The starting design was a 91-residue helical minibinder, set against a DNA alkylation repair protein from Anoxynatronum, or possibly one domain of it.

Target: MGKKILRCTIVPAEISLPSDILEIADILLMDQDDLVRKGYGWMLKAASEAHQQEIHDYVMKRKTEMPRTSLRYAIEKMPKELKAAAMEK

Starting binder: SKEEKKEIKQIIREFIKDLYKALEKGDEEEITKTKEDALKKFKKFKDKKIKLEALKEVFKEYLKEQKKSKKYTEDELMEMFALVLLVVLRN

Folding the sequences together gives this model.
Amino acid sequence: MGKKILRCTIVPAEISLPSDILEIADILLMDQDDLVRKGYGWMLKAASEAHQQEIHDYVMKRKTEMPRTSLRYAIEKMPKELKAAAMEK
Amino acid sequence: SKEEKKEIKQIIREFIKDLYKALEKGDEEEITKTKEDALKKFKKFKDKKIKLEALKEVFKEYLKEQKKSKKYTEDELMEMFALVLLVVLRN
């Protein structure tokens, strides 16, 4: 668990506007760099803890374009039903 | 520009250093202030492509150092990267 220390740095004010997070994800969506793909996937995962439905809706709209690496991170903490829907091609 | 990217990289390095220091203390107010100060510094740089390039370069260097030291797990490093992405690229 050192992850909880880093996760605690994402305060409600920073993720109270998920539109900012989704705008950044759109900028990065098609980036070929594996570090970038993992990074914004983790960003979406962190946001999903407070904004699960909004992040899931985003993933569903982008799942055919989104690299699988990013998608798997983004949905990692979601319930099985939401994960299954997102993983469907 | 090359000089602009160099300046952004230095700001990112200082941000990461200050953020880890605040996290190790567990000081929530210092963590918030560190993020807010960084947000202000990055707002004057409007070219998100240059900011992303600078971030990629700094974080790849950082990953190399952290893998040698083994101070943080890979998950912890990626969580830090996600936070830094958010701070650097937010307008």

The binder's fourth helix lay across a largely hydrophobic target surface that included L28, L35, G39, W42 and M43. Its third helix offered lysines to the target's acidic E23, D31 and D33, and its first two helices met the target around T9. Every structure and outcome here was computed, so the verdicts reflect predictions about the interface, with no affinity measured.

The first variant carried K56N, K60R and L83G. Binder K56 had formed a salt bridge with target D31 and rested against D33 and V36, while K60 paired with D33 and L83 touched T9. The variant ranked worse than the start. R60 reached both target aspartates, but N56 only grazed V36 and G83 only grazed C8. The arginine apparently could not make up for the shortened side chains.

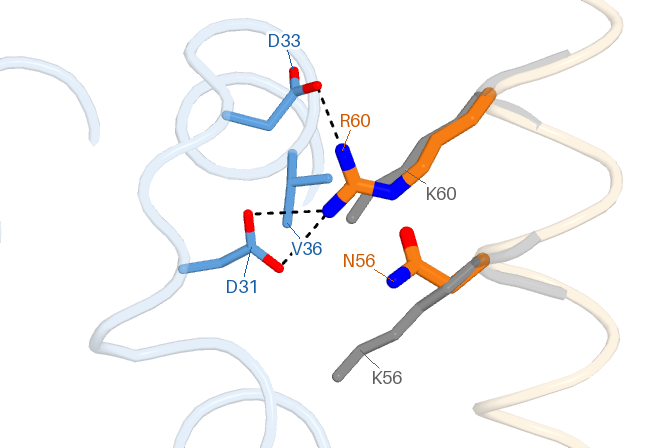
K56N and K60R near target D31, D33 and V36, with the old binder laid onto the new pose, old side chains gray, new ones orange and target residues blue. In every panel, a dashed line is a polar contact in that particular model; the discussion ignores those that don't recur across predictions.

Next came I31M, K56A and D75Y, replacing residues that had touched target T9, D31 and W42, respectively. This combination came out behind in the prediction. The binder shifted, bringing M31 to target I5 and L6, A56 to I27 and L28, and Y75 to R7. Alanine cannot pair with an aspartate, which may have helped the pose slip.

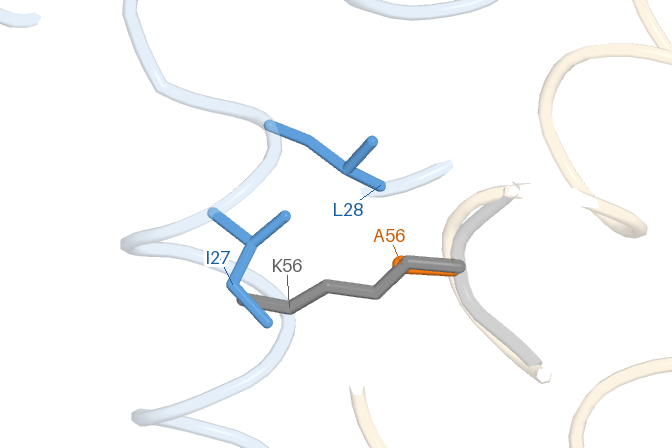
K56A with target I27 and L28, the old binder laid onto the new pose.

K56Y changed the lysine beside target D31 again, together with L77F at a position with no steady contact. By the model, this variant was far less likely to bind. Y56 hydrogen-bonded to target D31 and F77 brushed L6, but the pose moved and binder F59 left target L35. A neutral hydrogen bond seemed a poor substitute for the charge pair.

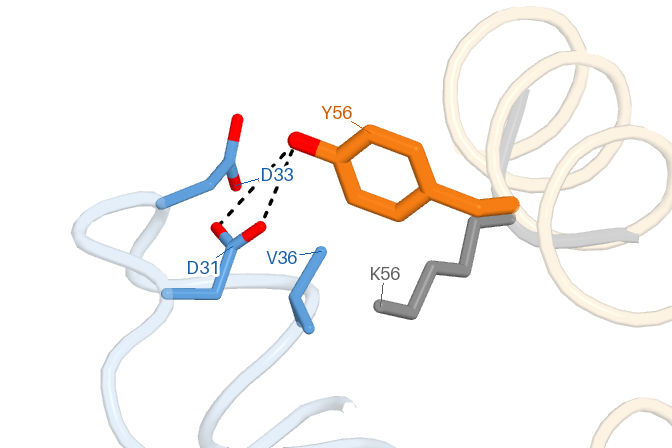
K56Y with target D31, D33 and V36, the old binder laid onto the new pose.

T32N altered a binder residue with no lasting hold on the target, and D75K one that lay against target W42. The ranking was essentially unchanged. N32 stayed clear and K75 still touched W42. Since reversing the charge was tolerated, that contact probably did not depend on an acid.

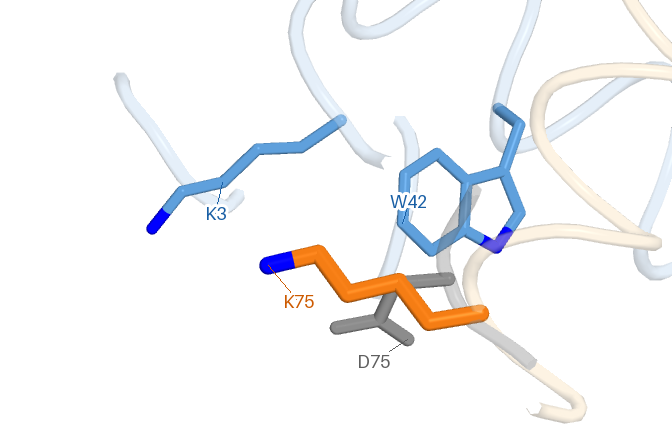
D75K beside target K3 and W42.

The following variant joined K56L, at the salt bridge to target D31, with M78F, where methionine had touched target L35, K38 and W42. It was predicted to weaken binding. L56 met target L28 in a shifted pose, and F78 lay against K38, G39 and W42. The ring found partners, so the lost positive charge was again a suspect, though neither swap was tested alone.

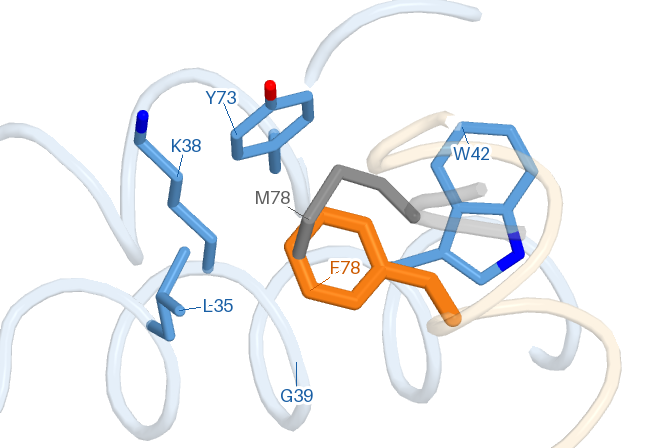
M78F among target L35, K38, G39, W42 and Y73.

Then came E36R and E79D. Binder E36 had no steady partner, and E79 leaned on target L6 and W42. The pair ranked better and became the incumbent, the best design so far and the base for further swaps. D79 kept L6 and gained a hydrogen bond to W42, while R36 lightly touched target E14. The shorter acid may have placed its carboxylate well for the tryptophan's ring NH, and arginine may have suited the nearby glutamate.

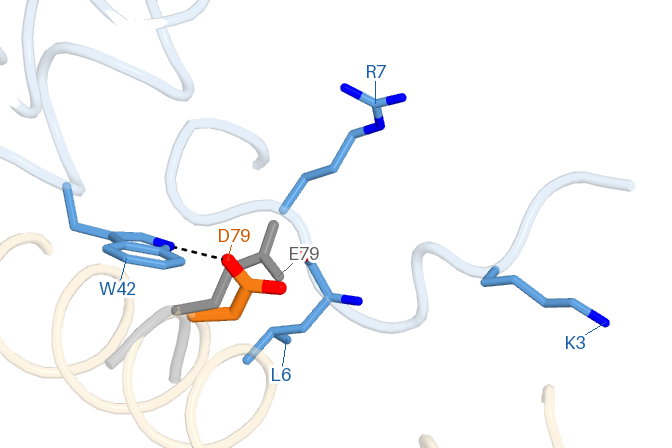
E79D with target K3, L6, R7 and W42.

D79V replaced that hydrogen-bonding aspartate, and L86G a leucine nestled against target I15, I21 and M43. The result was expected to be a much weaker binder. V79 touched target I5, L6 and W42 without the hydrogen bond, and G86 scarcely reached I24. Glycine probably left a hydrophobic hollow unfilled and loosened the helix too.

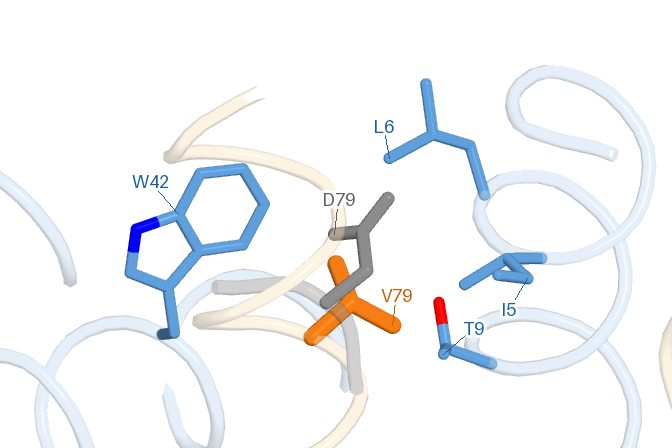
D79V with target I5, L6, T9 and W42.

F81L, L85Y and L86M all fell on the binder's fourth helix. F81 had covered target L35 and G39, L85 had met L28, G39 and Y40, and L86 had met I15, I21 and M43. The variant came out far behind in the prediction. L81 and Y85 kept the same partners, and M86 lost only I15. The contacts explained little of so large a drop, though side-chain shape may have mattered.

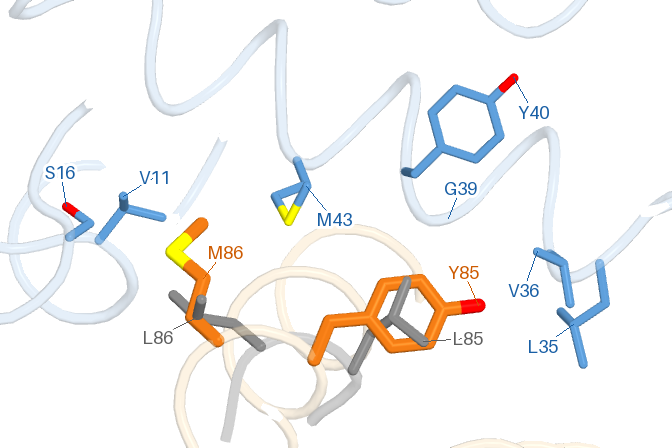
L86M and L85Y among target V11, S16, L35, V36, G39, Y40 and M43.

Another variant combined L23F, L52F and A82P. Binder L23 had touched target I5 and L6, L52 had touched L28, and A82 sat against W42 and M43. It ranked far worse. Both phenylalanines found extra neighbours in a shifted pose, but P82 lost M43, and binder D79 lost its hydrogen bond to W42. Proline interrupts a helix's backbone hydrogen bonding, making it a plausible cause.

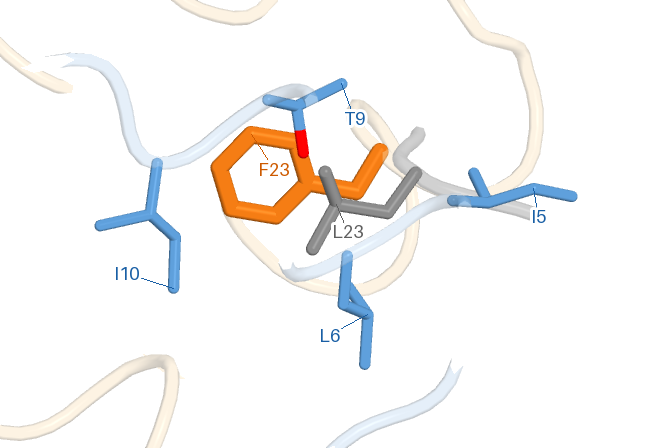
L23F with target I5, L6, T9 and I10.

L63E changed a residue that only skimmed target L35, and A82W the alanine facing target W42 and M43. The model judged this variant less likely to bind. E63 still skimmed L35, and W82 added target V11 and A46, while binder L23 and K60 lost target I5 and L35, respectively. The bulky ring may have pried the surfaces apart, or the new acid may have sat poorly near the target's aspartates.

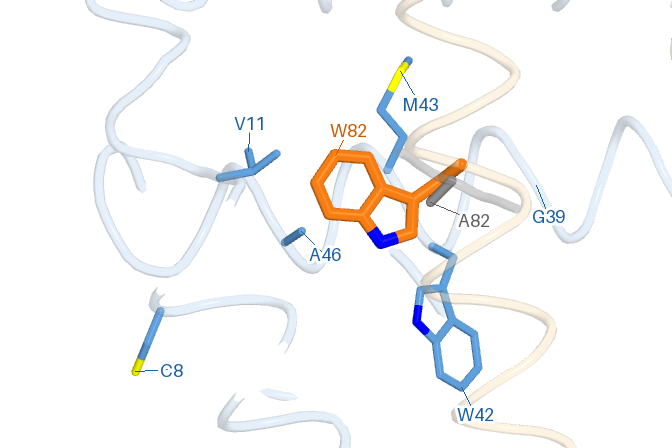
A82W among target C8, V11, G39, W42, M43 and A46.

M80G removed a side chain that brushed target L6, and R90K changed the partner of target D20. Together they were predicted to strengthen binding, and this variant took over as the incumbent. G80 made no steady contact, and K90 kept the salt bridge. The contacts offered no clear reason for the gain.

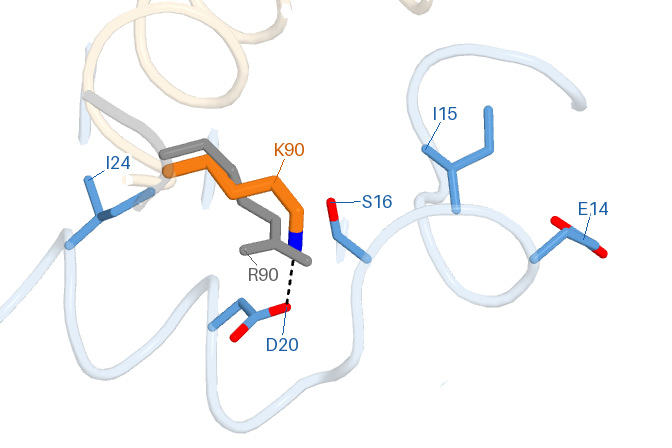
R90K near target E14, I15, S16, D20 and I24.

M78D, L85I and K90H followed. Binder M78 had rested on target K38 and W42, L85 on L28 and G39, and K90 had paired with D20. The variant fell far behind the incumbent in the prediction. D78 formed a salt bridge with K38 but lost W42, I85 lost L28, and H90 touched D20 without a salt bridge. A new charge pair apparently could not repay the lost hydrophobic cover and the broken pairing.

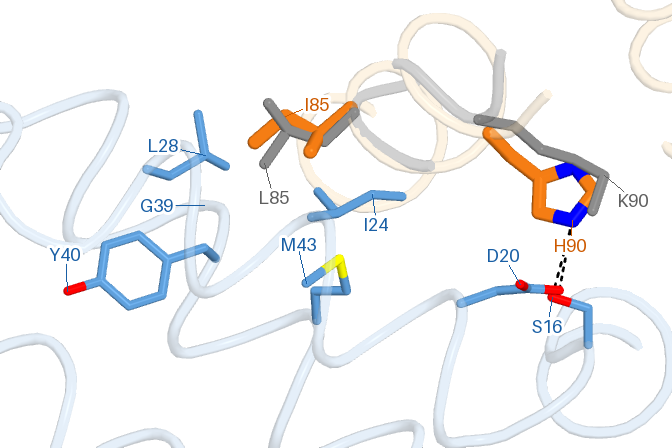
L85I and K90H with target S16, D20, I24, L28, G39, Y40 and M43.

The next swaps were F59V, E76Q and L89I, at residues touching target L35, then M1 and K3, then I24 and L28. These were predicted to weaken binding greatly. The pose shifted, V59 had no steady partner, Q76 just reached target I5 and L6, and I89 kept only I24. The beta-branched replacements probably lacked the reach to cover the target's leucines.

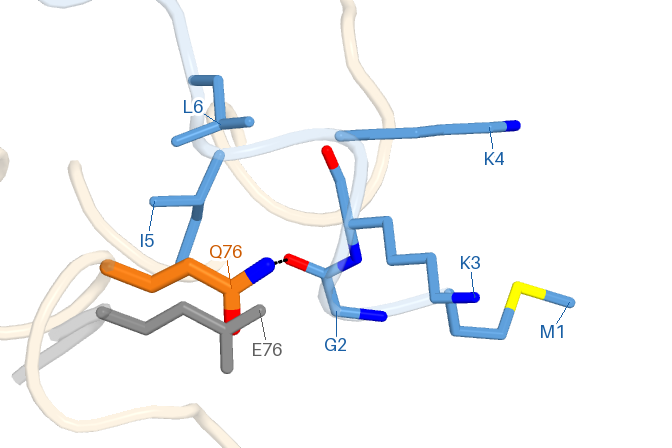
E76Q beside target M1, G2, K3, K4, I5 and L6.

L23Y, L83H and L89W put rings in place of leucines. Binder L23 had lightly touched target I5 and T9, L83 had met I10, and L89 had met I24 and L28. This variant ranked much worse. In an altered pose, Y23 grazed target L6, H83 moved to C8, and W89 traded L28 for I27. The rings may have been too bulky for the original seating.

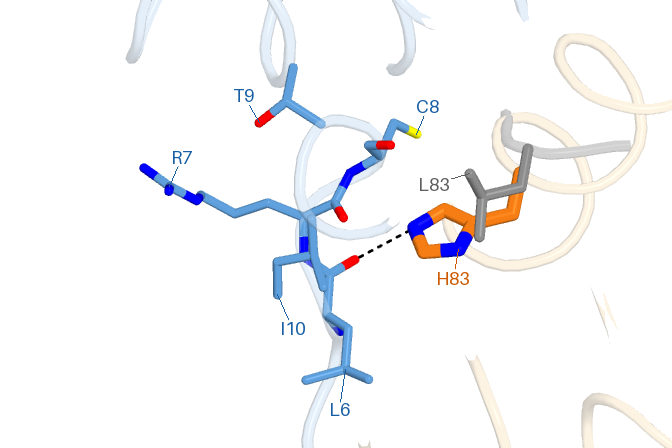
L83H with target L6, R7, C8, T9 and I10.

L52I changed a residue resting on target L28, and E76I the glutamate beside target M1 and K3. The prediction hardly moved, and the incumbent stayed. I52 kept L28, while I76 lost touch with the target. Binder D79 gained a salt bridge to target R7, but F59 lost target L35. Gains and losses may have cancelled, and the glutamate's contacts looked dispensable.

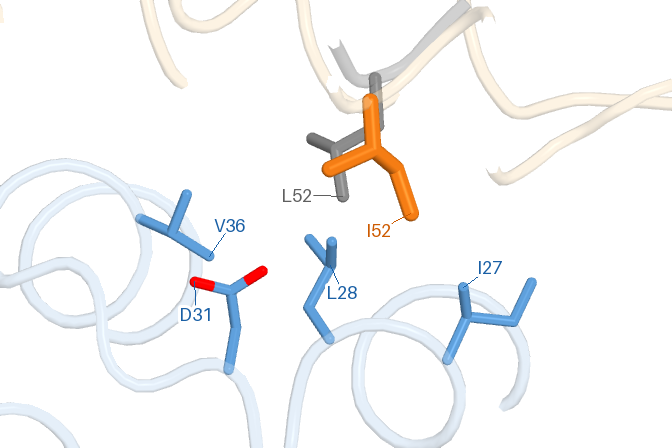
L52I with target I27, L28, D31 and V36.

K56H and K90D replaced the lysines paired with target D31 and D20. By the model, the variant was far less likely to bind. It could not be placed on the target with confidence, so no new contacts could be read. Histidine is mostly neutral and aspartate would repel D20, so both charge pairs were probably lost at once.

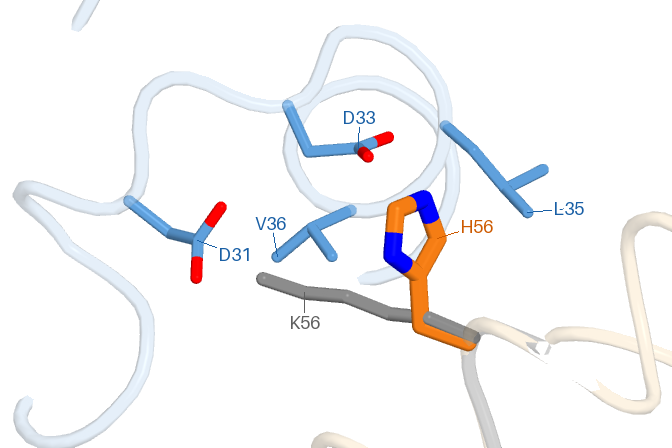
K56H near target D31, D33, L35 and V36, the variant laid onto the earlier design's pose.

T32N then returned alongside L83D and L86V. Binder T32 had brushed target I15, L83 had touched I10, and L86 had touched I21 and M43. This variant came out ahead in the prediction and became the incumbent. The pose shifted, and V86 met target I15, I21, I24 and M43, while D83 grazed C8 and N32 grazed I10, V11 and P12. Binder K35 now hydrogen-bonded to the backbone of target I10 and lay against P12. Compact valine may have let the binder settle against this loop, though the credit belonged to the swaps jointly.

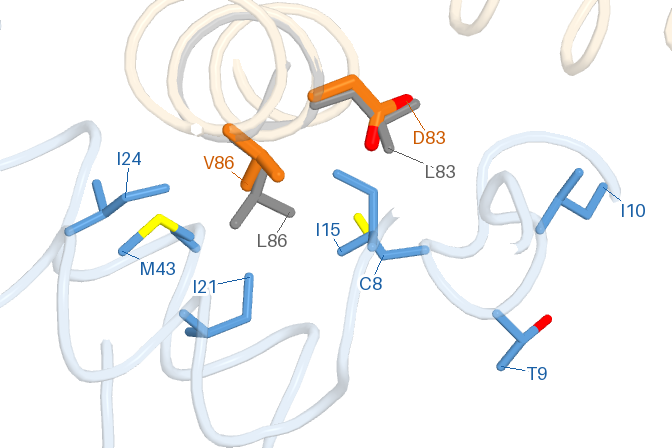
L86V and L83D with target C8, T9, I10, I15, I21, I24 and M43.

K35M replaced the lysine holding target I10 and P12, and L63M the leucine skimming target L35. The variant ranked about level and was not carried forward. M35 kept P12 without the hydrogen bond, and M63 had no steady contact. Lying against the proline may have been enough at that position.

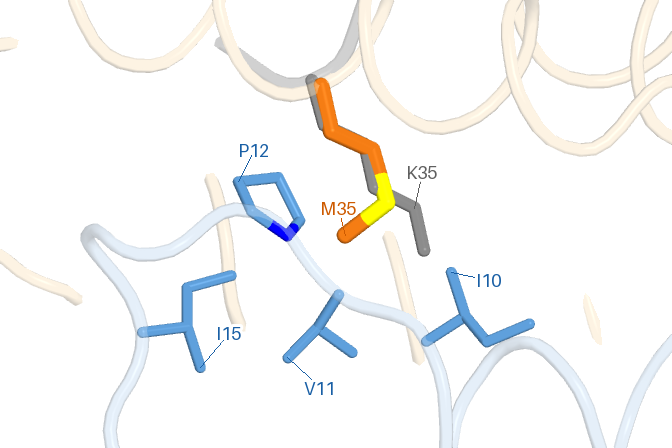
K35M with target I10, V11, P12 and I15.

K5F and L19Y changed binder residues with no steady target contact, and F81M replaced the ring over target L35 and G39. The outcome was a much weaker expected binder. F5 and Y19 stayed clear of the target, and M81 kept G39 but lost L35. A flat ring may have suited that surface better than a flexible chain, though the other swaps could have disturbed the binder's own fold.

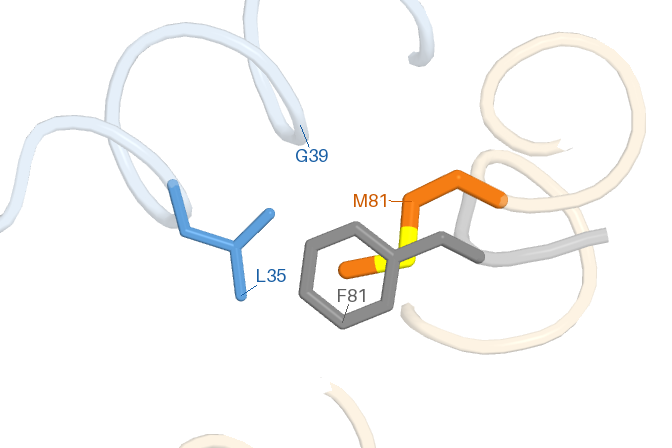
F81M with target L35 and G39.

The best design overall therefore carried T32N, E36R, E79D, M80G, L83D, L86V and R90K. It ranked far better than the start, and its interface was predicted with confidence.

Final binder: SKEEKKEIKQIIREFIKDLYKALEKGDEEEINKTKRDALKKFKKFKDKKIKLEALKEVFKEYLKEQKKSKKYTEDELMDGFADVLVVVLKN

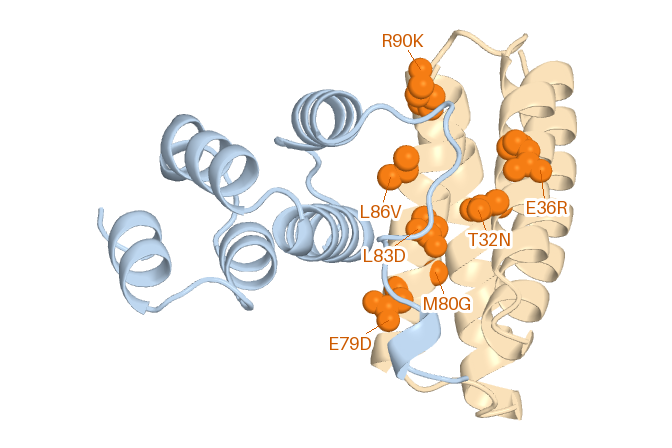
The whole final complex, with the target pale blue, the binder pale orange and the side chains that differ from the start as orange spheres.

So what did this target want? Because swaps always came in groups, each preference is an inference. The predictions favored a closely fitted hydrophobic face on the binder's fourth helix: M78 against target K38 and W42, F81 over L35 and G39, a small A82 against W42 and M43, L85 and L89 covering L28, and a compact V86 among I15, I21, I24 and M43. An aspartate at binder position 79 supplied a hydrogen bond to target W42.

Around that face, they favored positive side chains opposite the target's acids, with binder K56 at D31, K60 at D33 and K90 at D20. Every variant that replaced K56 ranked lower. Leucine or isoleucine at binder position 52 served for target L28, and the second helix lay along the target loop around I10 and P12. Binder positions 35, 63, 75 and 76 each tolerated some change.

The predictions argued against removing the positive charge at binder position 56 or 90, putting proline or tryptophan at 82, emptying 86, giving up the ring at 81, or replacing the leucines at 85 and 89 with either isoleucine or a large aromatic residue.